Substitutions in a minibinder against a Planococcaceae HEAT repeat protein

The target was a HEAT repeat domain-containing protein from Planococcaceae.

Target sequence: MDGQQLFFTTLRDWTPQDEATVLKMDYEARARVAKTIACAGLLIDLSLDQHTIVRESVAQNKNTPMRTLRRLAEEDLSSSVKQAAQRTLSSLI

Starting binder: MVPFSNIELDKLESIYDKLERVAAWADYRIRNGKDSRIIIEIVRKSIGILIGELERVIESYERRAQ

The two are predicted to dock like this:
């Protein structure tokens, strides 16, 4: 089992240093993390990512804070991110 | 008074969440008798990162508020 996979599955042991490591991964790995984690702080950080796929993955994650989902739905430059955020918001209301 | 932007508010919420996680991480290890030198080192480094993030939010706000 590689260390990145263990890193993604152990939320209780996450530190800011571990979260900074995620931000240095390639964009495909960051998107996979964004789809699966429950850490609000990291999800917020990934919602500001330069790659549309990463922000879209954040928008699809129900653990993403409501205010962040609203910002993505209203202000993101990508229509796919806006639509994903709106779909997730609809499922939570 | 100039309000914080939505991005600045998100970053503040992110910093708050990370602070809560560092505290919980450290508390769990202290209660389980883990090496306190390692705990202190990680907490110190984590706080340094979070101070830097907070400083950048404050700078963003000050730049917008002038």
């Amino acid at each position: 089992m590689d260390g990145q996979q263990l890193f993604f599955t152990t939320l209780r042991d996450w530190t800011p240093q571990d979260e900074a490591t995620v931000l240095k991964m390639d964009y495909e790995a960051r998107a996979r993390v964004a789809k699966t984690i429950a850490c609000a702080g990291l999800l917020i950080d990934l919602s500001l990512d330069q790659h549309t796929i990463v922000r879209e993955s954040v928008a699809q994650n129900k653990n993403t804070p409501m205010r962040t989902l609203r910002r993505l739905a209203e202000e993101d430059l990508s229509s796919s991110v806006k639509q994903a955020a709106q779909r997730t918001l609809s499922s939570l209301i | 008074m100039v309000p914080f932007s939505n991005i600045e508010l998100d970053k503040l919420e992110s910093i708050y969440d990370k602070l809560e996680r560092v505290a919980a991480w450290a508390d769990y290890r202290i209660r389980n008798g883990k090496d306190s030198r390692i705990i202190i080192e990680i907490v110190r480094k984590s706080i340094g990162i979070l101070i830097g993030e907070l400083e950048r939010v404050i700078e963003s706000y000050e730049r917008r508020a002038q």

All structures and binding changes described here were predicted by computation, and none was measured.

The first candidate made N6Q and K45R in the starting binder, which served as the parent until a better design replaced it. Binder Asn6, on helix 1, lay against target Arg71 and hydrogen-bonded to target Glu75, while Lys45, on helix 2, touched target Gln17. The result was a predicted loss. Arg45 kept its contact, but Gln6 lost the hydrogen bond, perhaps because the longer side chain misplaced its amide.

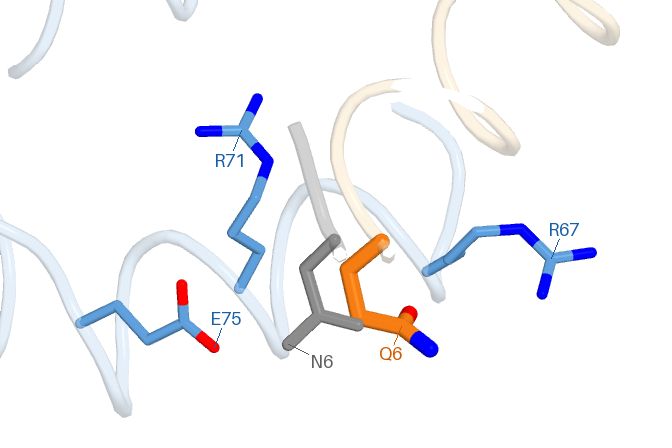
N6Q beside target Arg67, Arg71 and Glu75, with the old side chain gray, the new one orange and target residues blue. Dashes in these pictures mark polar contacts in a single prediction; some don't hold up in repeat predictions, and the text doesn't count them.

Next came D17S and I42L. Binder Asp17 sat against target Ala40 and Gly41, bonding to the latter's backbone, and Ile42 grazed target Thr15 and Gln17. This candidate was expected to be a weaker binder. Ser17 kept the bond without the packing, and binder Asp10 lost its salt bridge to target Arg67, suggesting a looser fit.

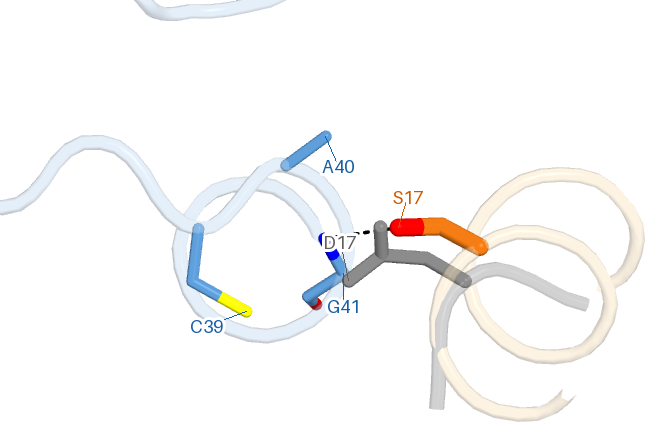
D17S beside target Cys39, Ala40 and Gly41.

N6Q returned alongside D10W and K11I. Binder Asp10 formed salt bridges with target Arg67 and Arg71 and a hydrogen bond with target Thr68, while Lys11 touched target Leu48. A large predicted loss followed, with no reliable complex. Putting a bulky, neutral ring between two arginines was a plausible cause, though not an isolated one.

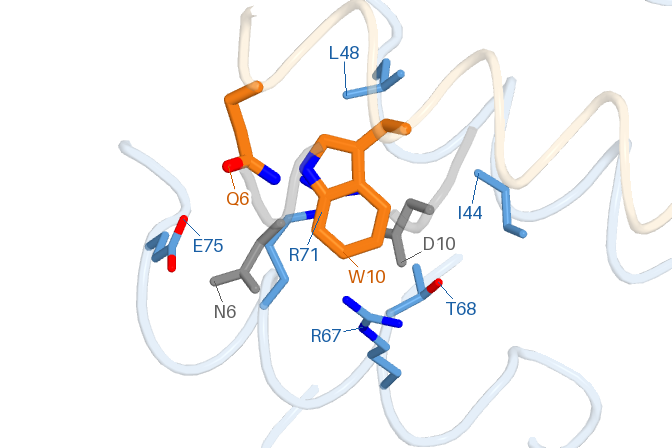
D10W and N6Q among target Arg67, Thr68, Arg71 and Glu75.

Another candidate combined I7V, S14M and D17H. Binder Ile7 touched target Leu48 and Arg71, Ser14 hydrogen-bonded to target Gly41 and Asp45, and Asp17 bonded to the same glycine. This gave a predicted gain and became the parent. Val7 retained target Leu48, Met14 lay across target Gly41, Ile44 and Asp45, and His17 rested on target Ala40. Broader nonpolar packing may have outweighed the lost hydrogen bonds, but no single substitution could be credited.

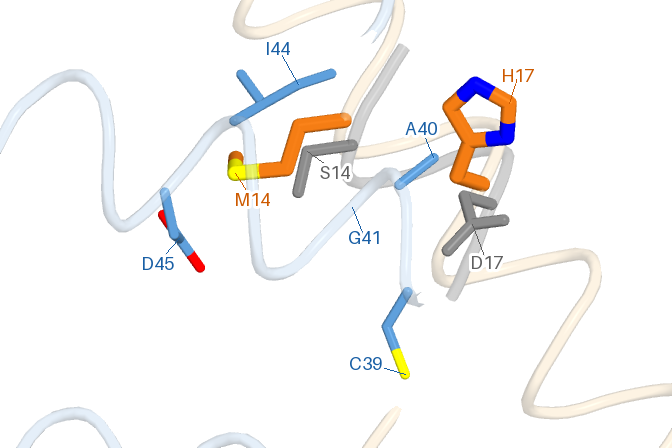
S14M and D17H against target Ala40, Gly41, Ile44 and Asp45.

Y28R and S46H changed binder Tyr28, which had no steady partner, and Ser46, which touched target Pro16. Predicted binding was essentially unchanged, so the parent stayed. His46 still met the proline, and Arg28 only brushed target Asp13, apparently adding little.

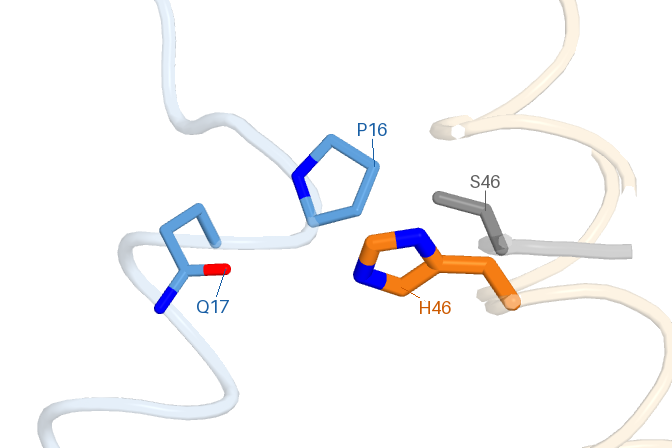
S46H near target Pro16 and Gln17.

N6Y, K18R and R21M altered three links to target acids: binder Asn6 to Glu75, Lys18 to Asp45 and Arg21 to Glu19. The candidate was expected to be a much weaker binder and could not be placed reliably. Disturbing several polar anchors together may have been too costly.

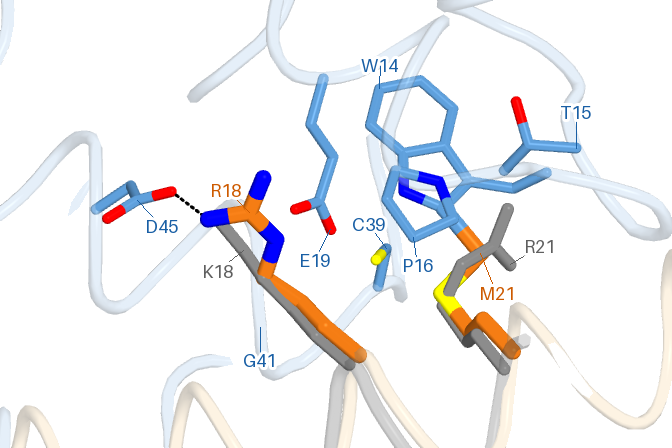
R21M and K18R near target Trp14, Glu19 and Asp45.

N6T, Y28F and R29E replaced the asparagine bonded to target Glu75 and two binder residues without steady contacts. The prediction hardly moved, and the parent was kept. Phe28 and Glu29 stayed clear of the target, while Thr6 reproduced the asparagine's packing and hydrogen bond, suggesting that another short, neutral donor could serve.

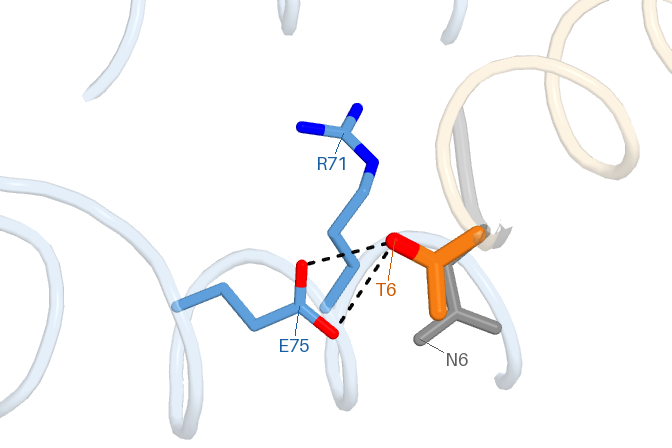
N6T beside target Arg71 and Glu75.

N6Y was then combined with K18N and I42K. Besides the Asn6 hydrogen bond, this affected binder Lys18's salt bridge to target Asp45 and Ile42's faint contact with target Gln17. The predicted loss was large, and no dependable pose emerged. Asparagine could not supply that salt bridge, and tyrosine may have been too big at position 6.

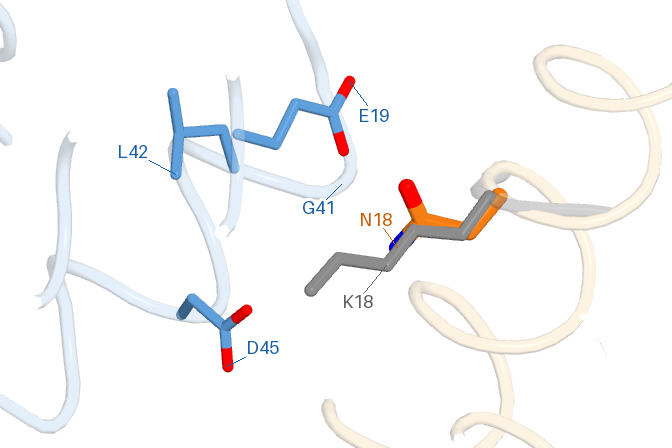
K18N overlaid on the parent's pose, near target Glu19, Gly41 and Asp45.

With N6D and E13R, the residues replaced were binder Asn6, bonded to target Glu75, and Glu13, which touched target Ile44 and paired with target Arg67. A far weaker binder was expected. Asp6 now sat near the target glutamate and Arg13 against the target arginine, so like-charge repulsion was the likely problem.

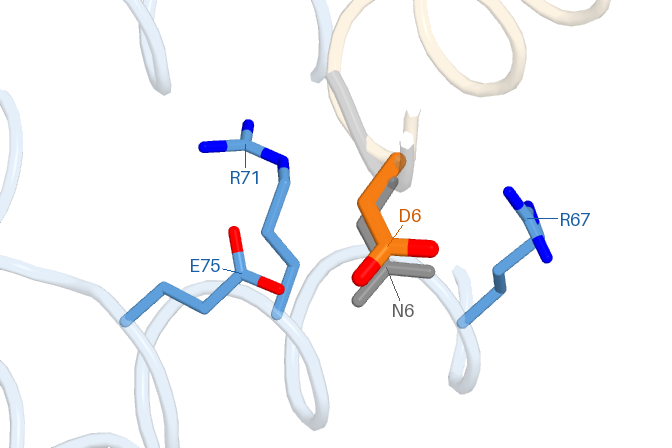
N6D beside target Arg67, Arg71 and Glu75.

E13W and K18R changed the binder's salt-bridge partners for target Arg67 and Asp45, respectively. They produced a predicted loss. Arg18 bridged both target Glu19 and Asp45, but Trp13 merely leaned on target Arg67 and no longer reached target Ile44. The losses at position 13 probably outweighed the added bridge.

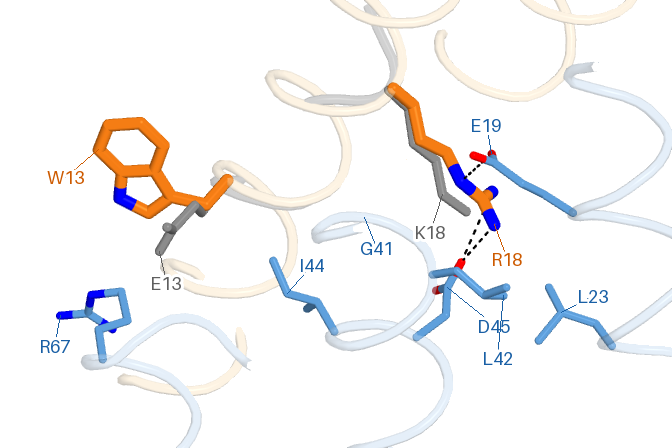
K18R and E13W near target Glu19, Ile44, Asp45 and Arg67.

L9Q, M14Y and I42Y came next. Binder Met14 covered target Gly41, Ile44 and Asp45, whereas Leu9 and Ile42 only skimmed target Arg67 and Gln17. The outcome was a large predicted loss without a trustworthy pose. A rigid ring may not have fitted where flexible methionine had.

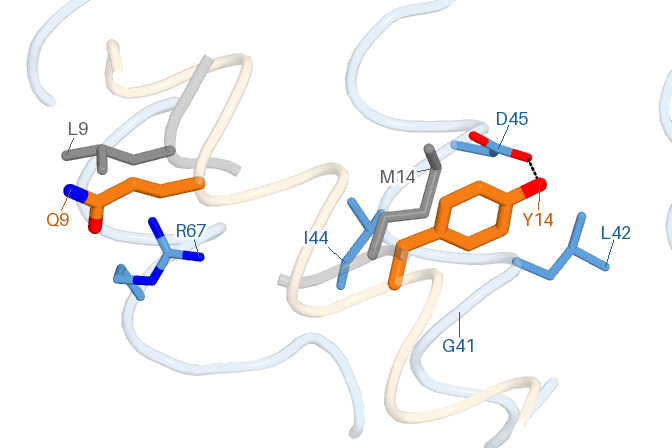
M14Y and L9Q near target Gly41, Ile44, Asp45 and Arg67.

V7A, M14S and H17D trimmed the valine touching target Leu48 and restored the starting residues facing target Ala40 through Asp45. This was expected to be a weaker binder. Ser14 and Asp17 regained their hydrogen bonds, while Ala7 scarcely reached the leucine. Packing again seemed to matter more than those bonds along this stretch.

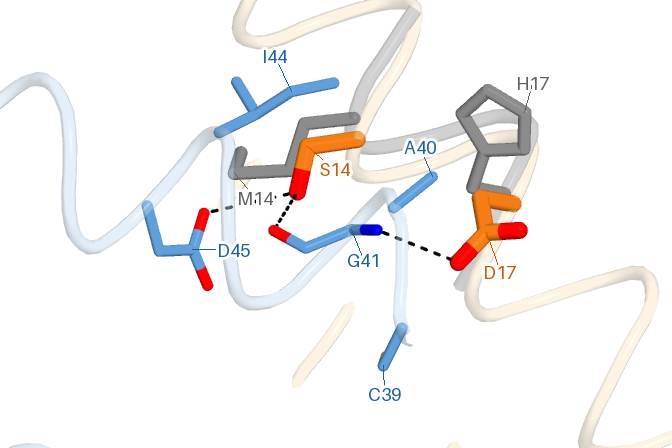
M14S and H17D against target Ala40, Gly41, Ile44 and Asp45.

N6H and V7D replaced neighboring binder residues that met target Glu75 and Leu48. Predicted binding fell sharply, leaving no credible complex to inspect. A carboxylate would be poorly suited to a leucine surface, although histidine may also have contributed.

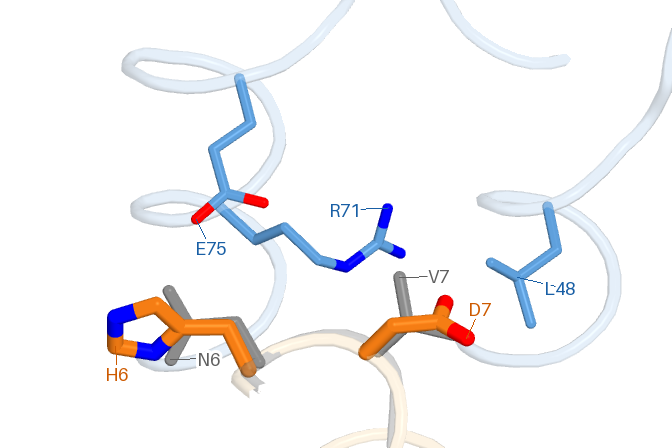
N6H and V7D overlaid on the parent's pose, near target Leu48, Arg71 and Glu75.

K11G, E13S and S46D changed the binder's contacts with target Leu48, Arg67 and Pro16, respectively. The model predicted a loss. Asp46 still touched the proline, but Gly11 had no steady contact and Ser13 formed no salt bridge. Either loss could have mattered, as could glycine's tendency to destabilize helices.

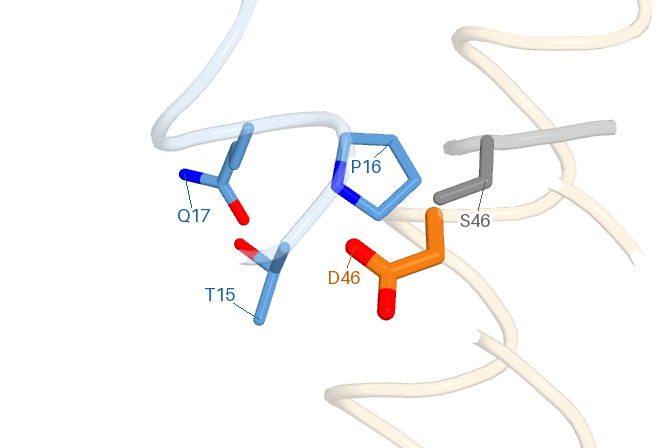
S46D near target Thr15, Pro16 and Gln17.

R21Q and K45Q replaced binder Arg21, which lay on target Trp14 and paired with target Glu19, and Lys45, which grazed target Gln17. There was no appreciable predicted change, and neither was carried forward. Gln21 hydrogen-bonded to the glutamate, possibly compensating for the salt bridge.

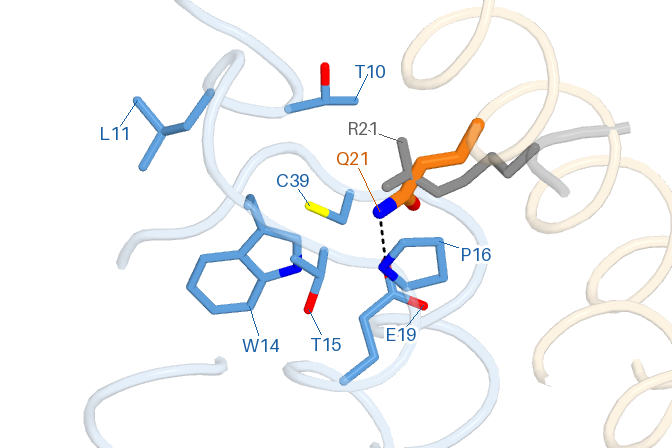
R21Q near target Trp14, Glu19 and Cys39.

D10N, M14Y and R29A were tried together. Binder Asp10 bonded to target Thr68 and Arg71, Met14 covered the patch around target Gly41, and Arg29 had no steady partner. The candidate was expected to be a much weaker binder, and its placement was uncertain. Both the missing charge at 10 and the ring at 14 were reasonable suspects.

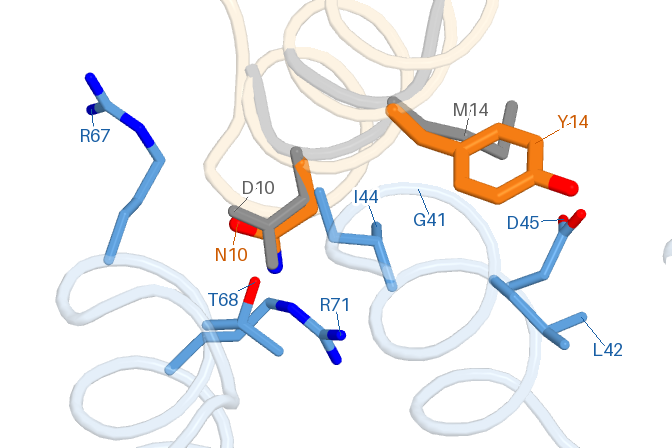
D10N and M14Y overlaid on the parent's pose, near target Gly41, Ile44, Thr68 and Arg71.

S36P and S46F both fell in helix 2, where binder Ser36 had no steady target contact and Ser46 touched target Pro16. The pair brought a predicted gain and became the parent. Phe46 rested on the target proline, while Pro36 stayed off the interface. Binder Trp25 now lay against target Trp14 and bonded to its backbone, and Tyr28 reached target Leu11, although some contacts disappeared, including Arg21's salt bridge. Aromatic packing on proline may have helped, but Pro36 could also have repositioned the helices.

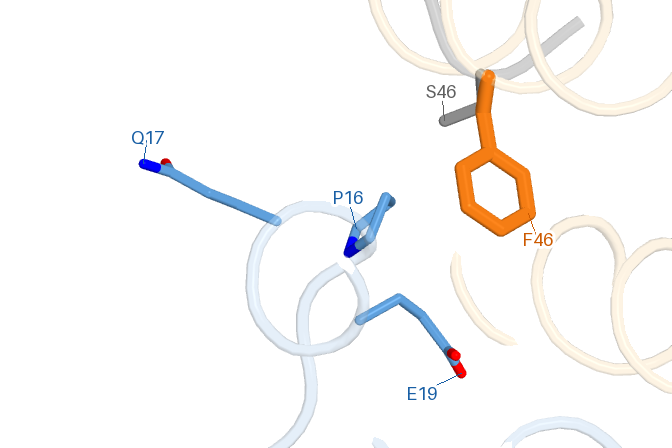
S46F near target Pro16, Gln17 and Glu19.

D10K, V22D and Y28L were made on that parent. Binder Asp10 paired with target Arg71, Val22 brushed target Trp14 and Pro16, and Tyr28 lay against target Leu11 and Arg12. A large loss was predicted, with no reliable arrangement. Lysine facing arginines and aspartate beside nonpolar rings were both probably unfavorable.

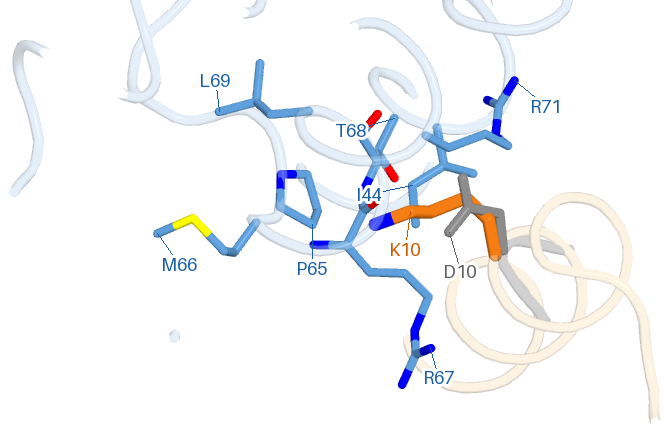
D10K overlaid on the parent's pose, near target Arg67, Thr68 and Arg71.

M14R and D27G replaced the methionine lying over target Gly41, Ile44 and Asp45 and a binder aspartate with no steady contact. This was expected to be a far weaker binder and gave no convincing pose. Despite the nearby target acid, burying arginine may have been costly, and glycine may have loosened helix 1.

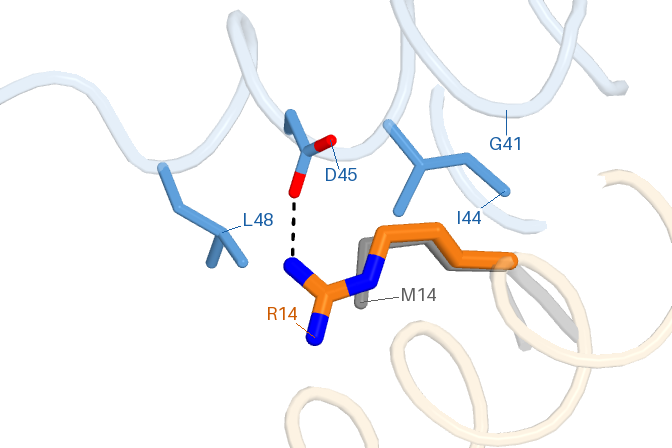
M14R near target Gly41, Ile44, Asp45 and Leu48.

The best design overall carried I7V, S14M, D17H, S36P and S46F. It had a confidently modelled interface and was expected to be a stronger binder than the start.

Final sequence: MVPFSNVELDKLEMIYHKLERVAAWADYRIRNGKDPRIIIEIVRKFIGILIGELERVIESYERRAQ

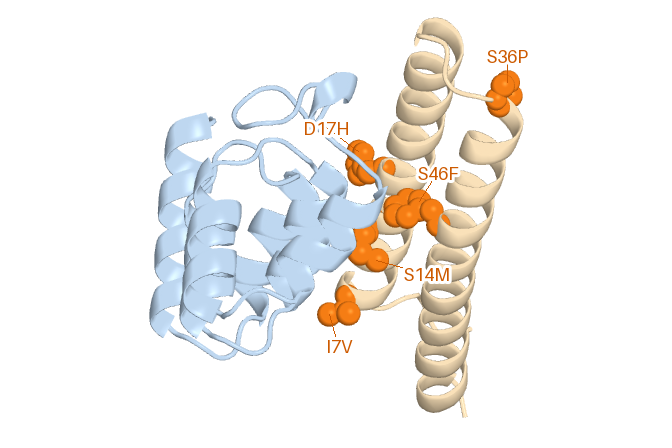
The final complex, with the target pale blue, the binder pale orange and side chains changed from the start as orange spheres.

Taken together, the predictions favored a binder whose first helix matched the target's charges on either side of a closely packed center. That meant a short, neutral hydrogen-bond donor (Asn or Thr) at binder position 6 for target Glu75, acids at 10 and 13 for target Arg71 and Arg67, and a positive residue at 18 for target Asp45 and Glu19. Between these anchors, they favored valine at 7 against target Leu48, flexible methionine at 14 over target Gly41 and Ile44, and histidine at 17 on target Ala40, though these three were only introduced together.

Farther along, the favored design put aromatic residues at binder positions 25, 28 and 46 against target Leu11, Trp14 and Pro16, while position 21 had tolerated glutamine. Since every candidate combined substitutions, the things to avoid remained inferences: like charges facing the target at 6, 10 or 13, removal of the acids at 10 or 13, larger residues at 6, a charged or very small residue at 7, and tyrosine or arginine at 14.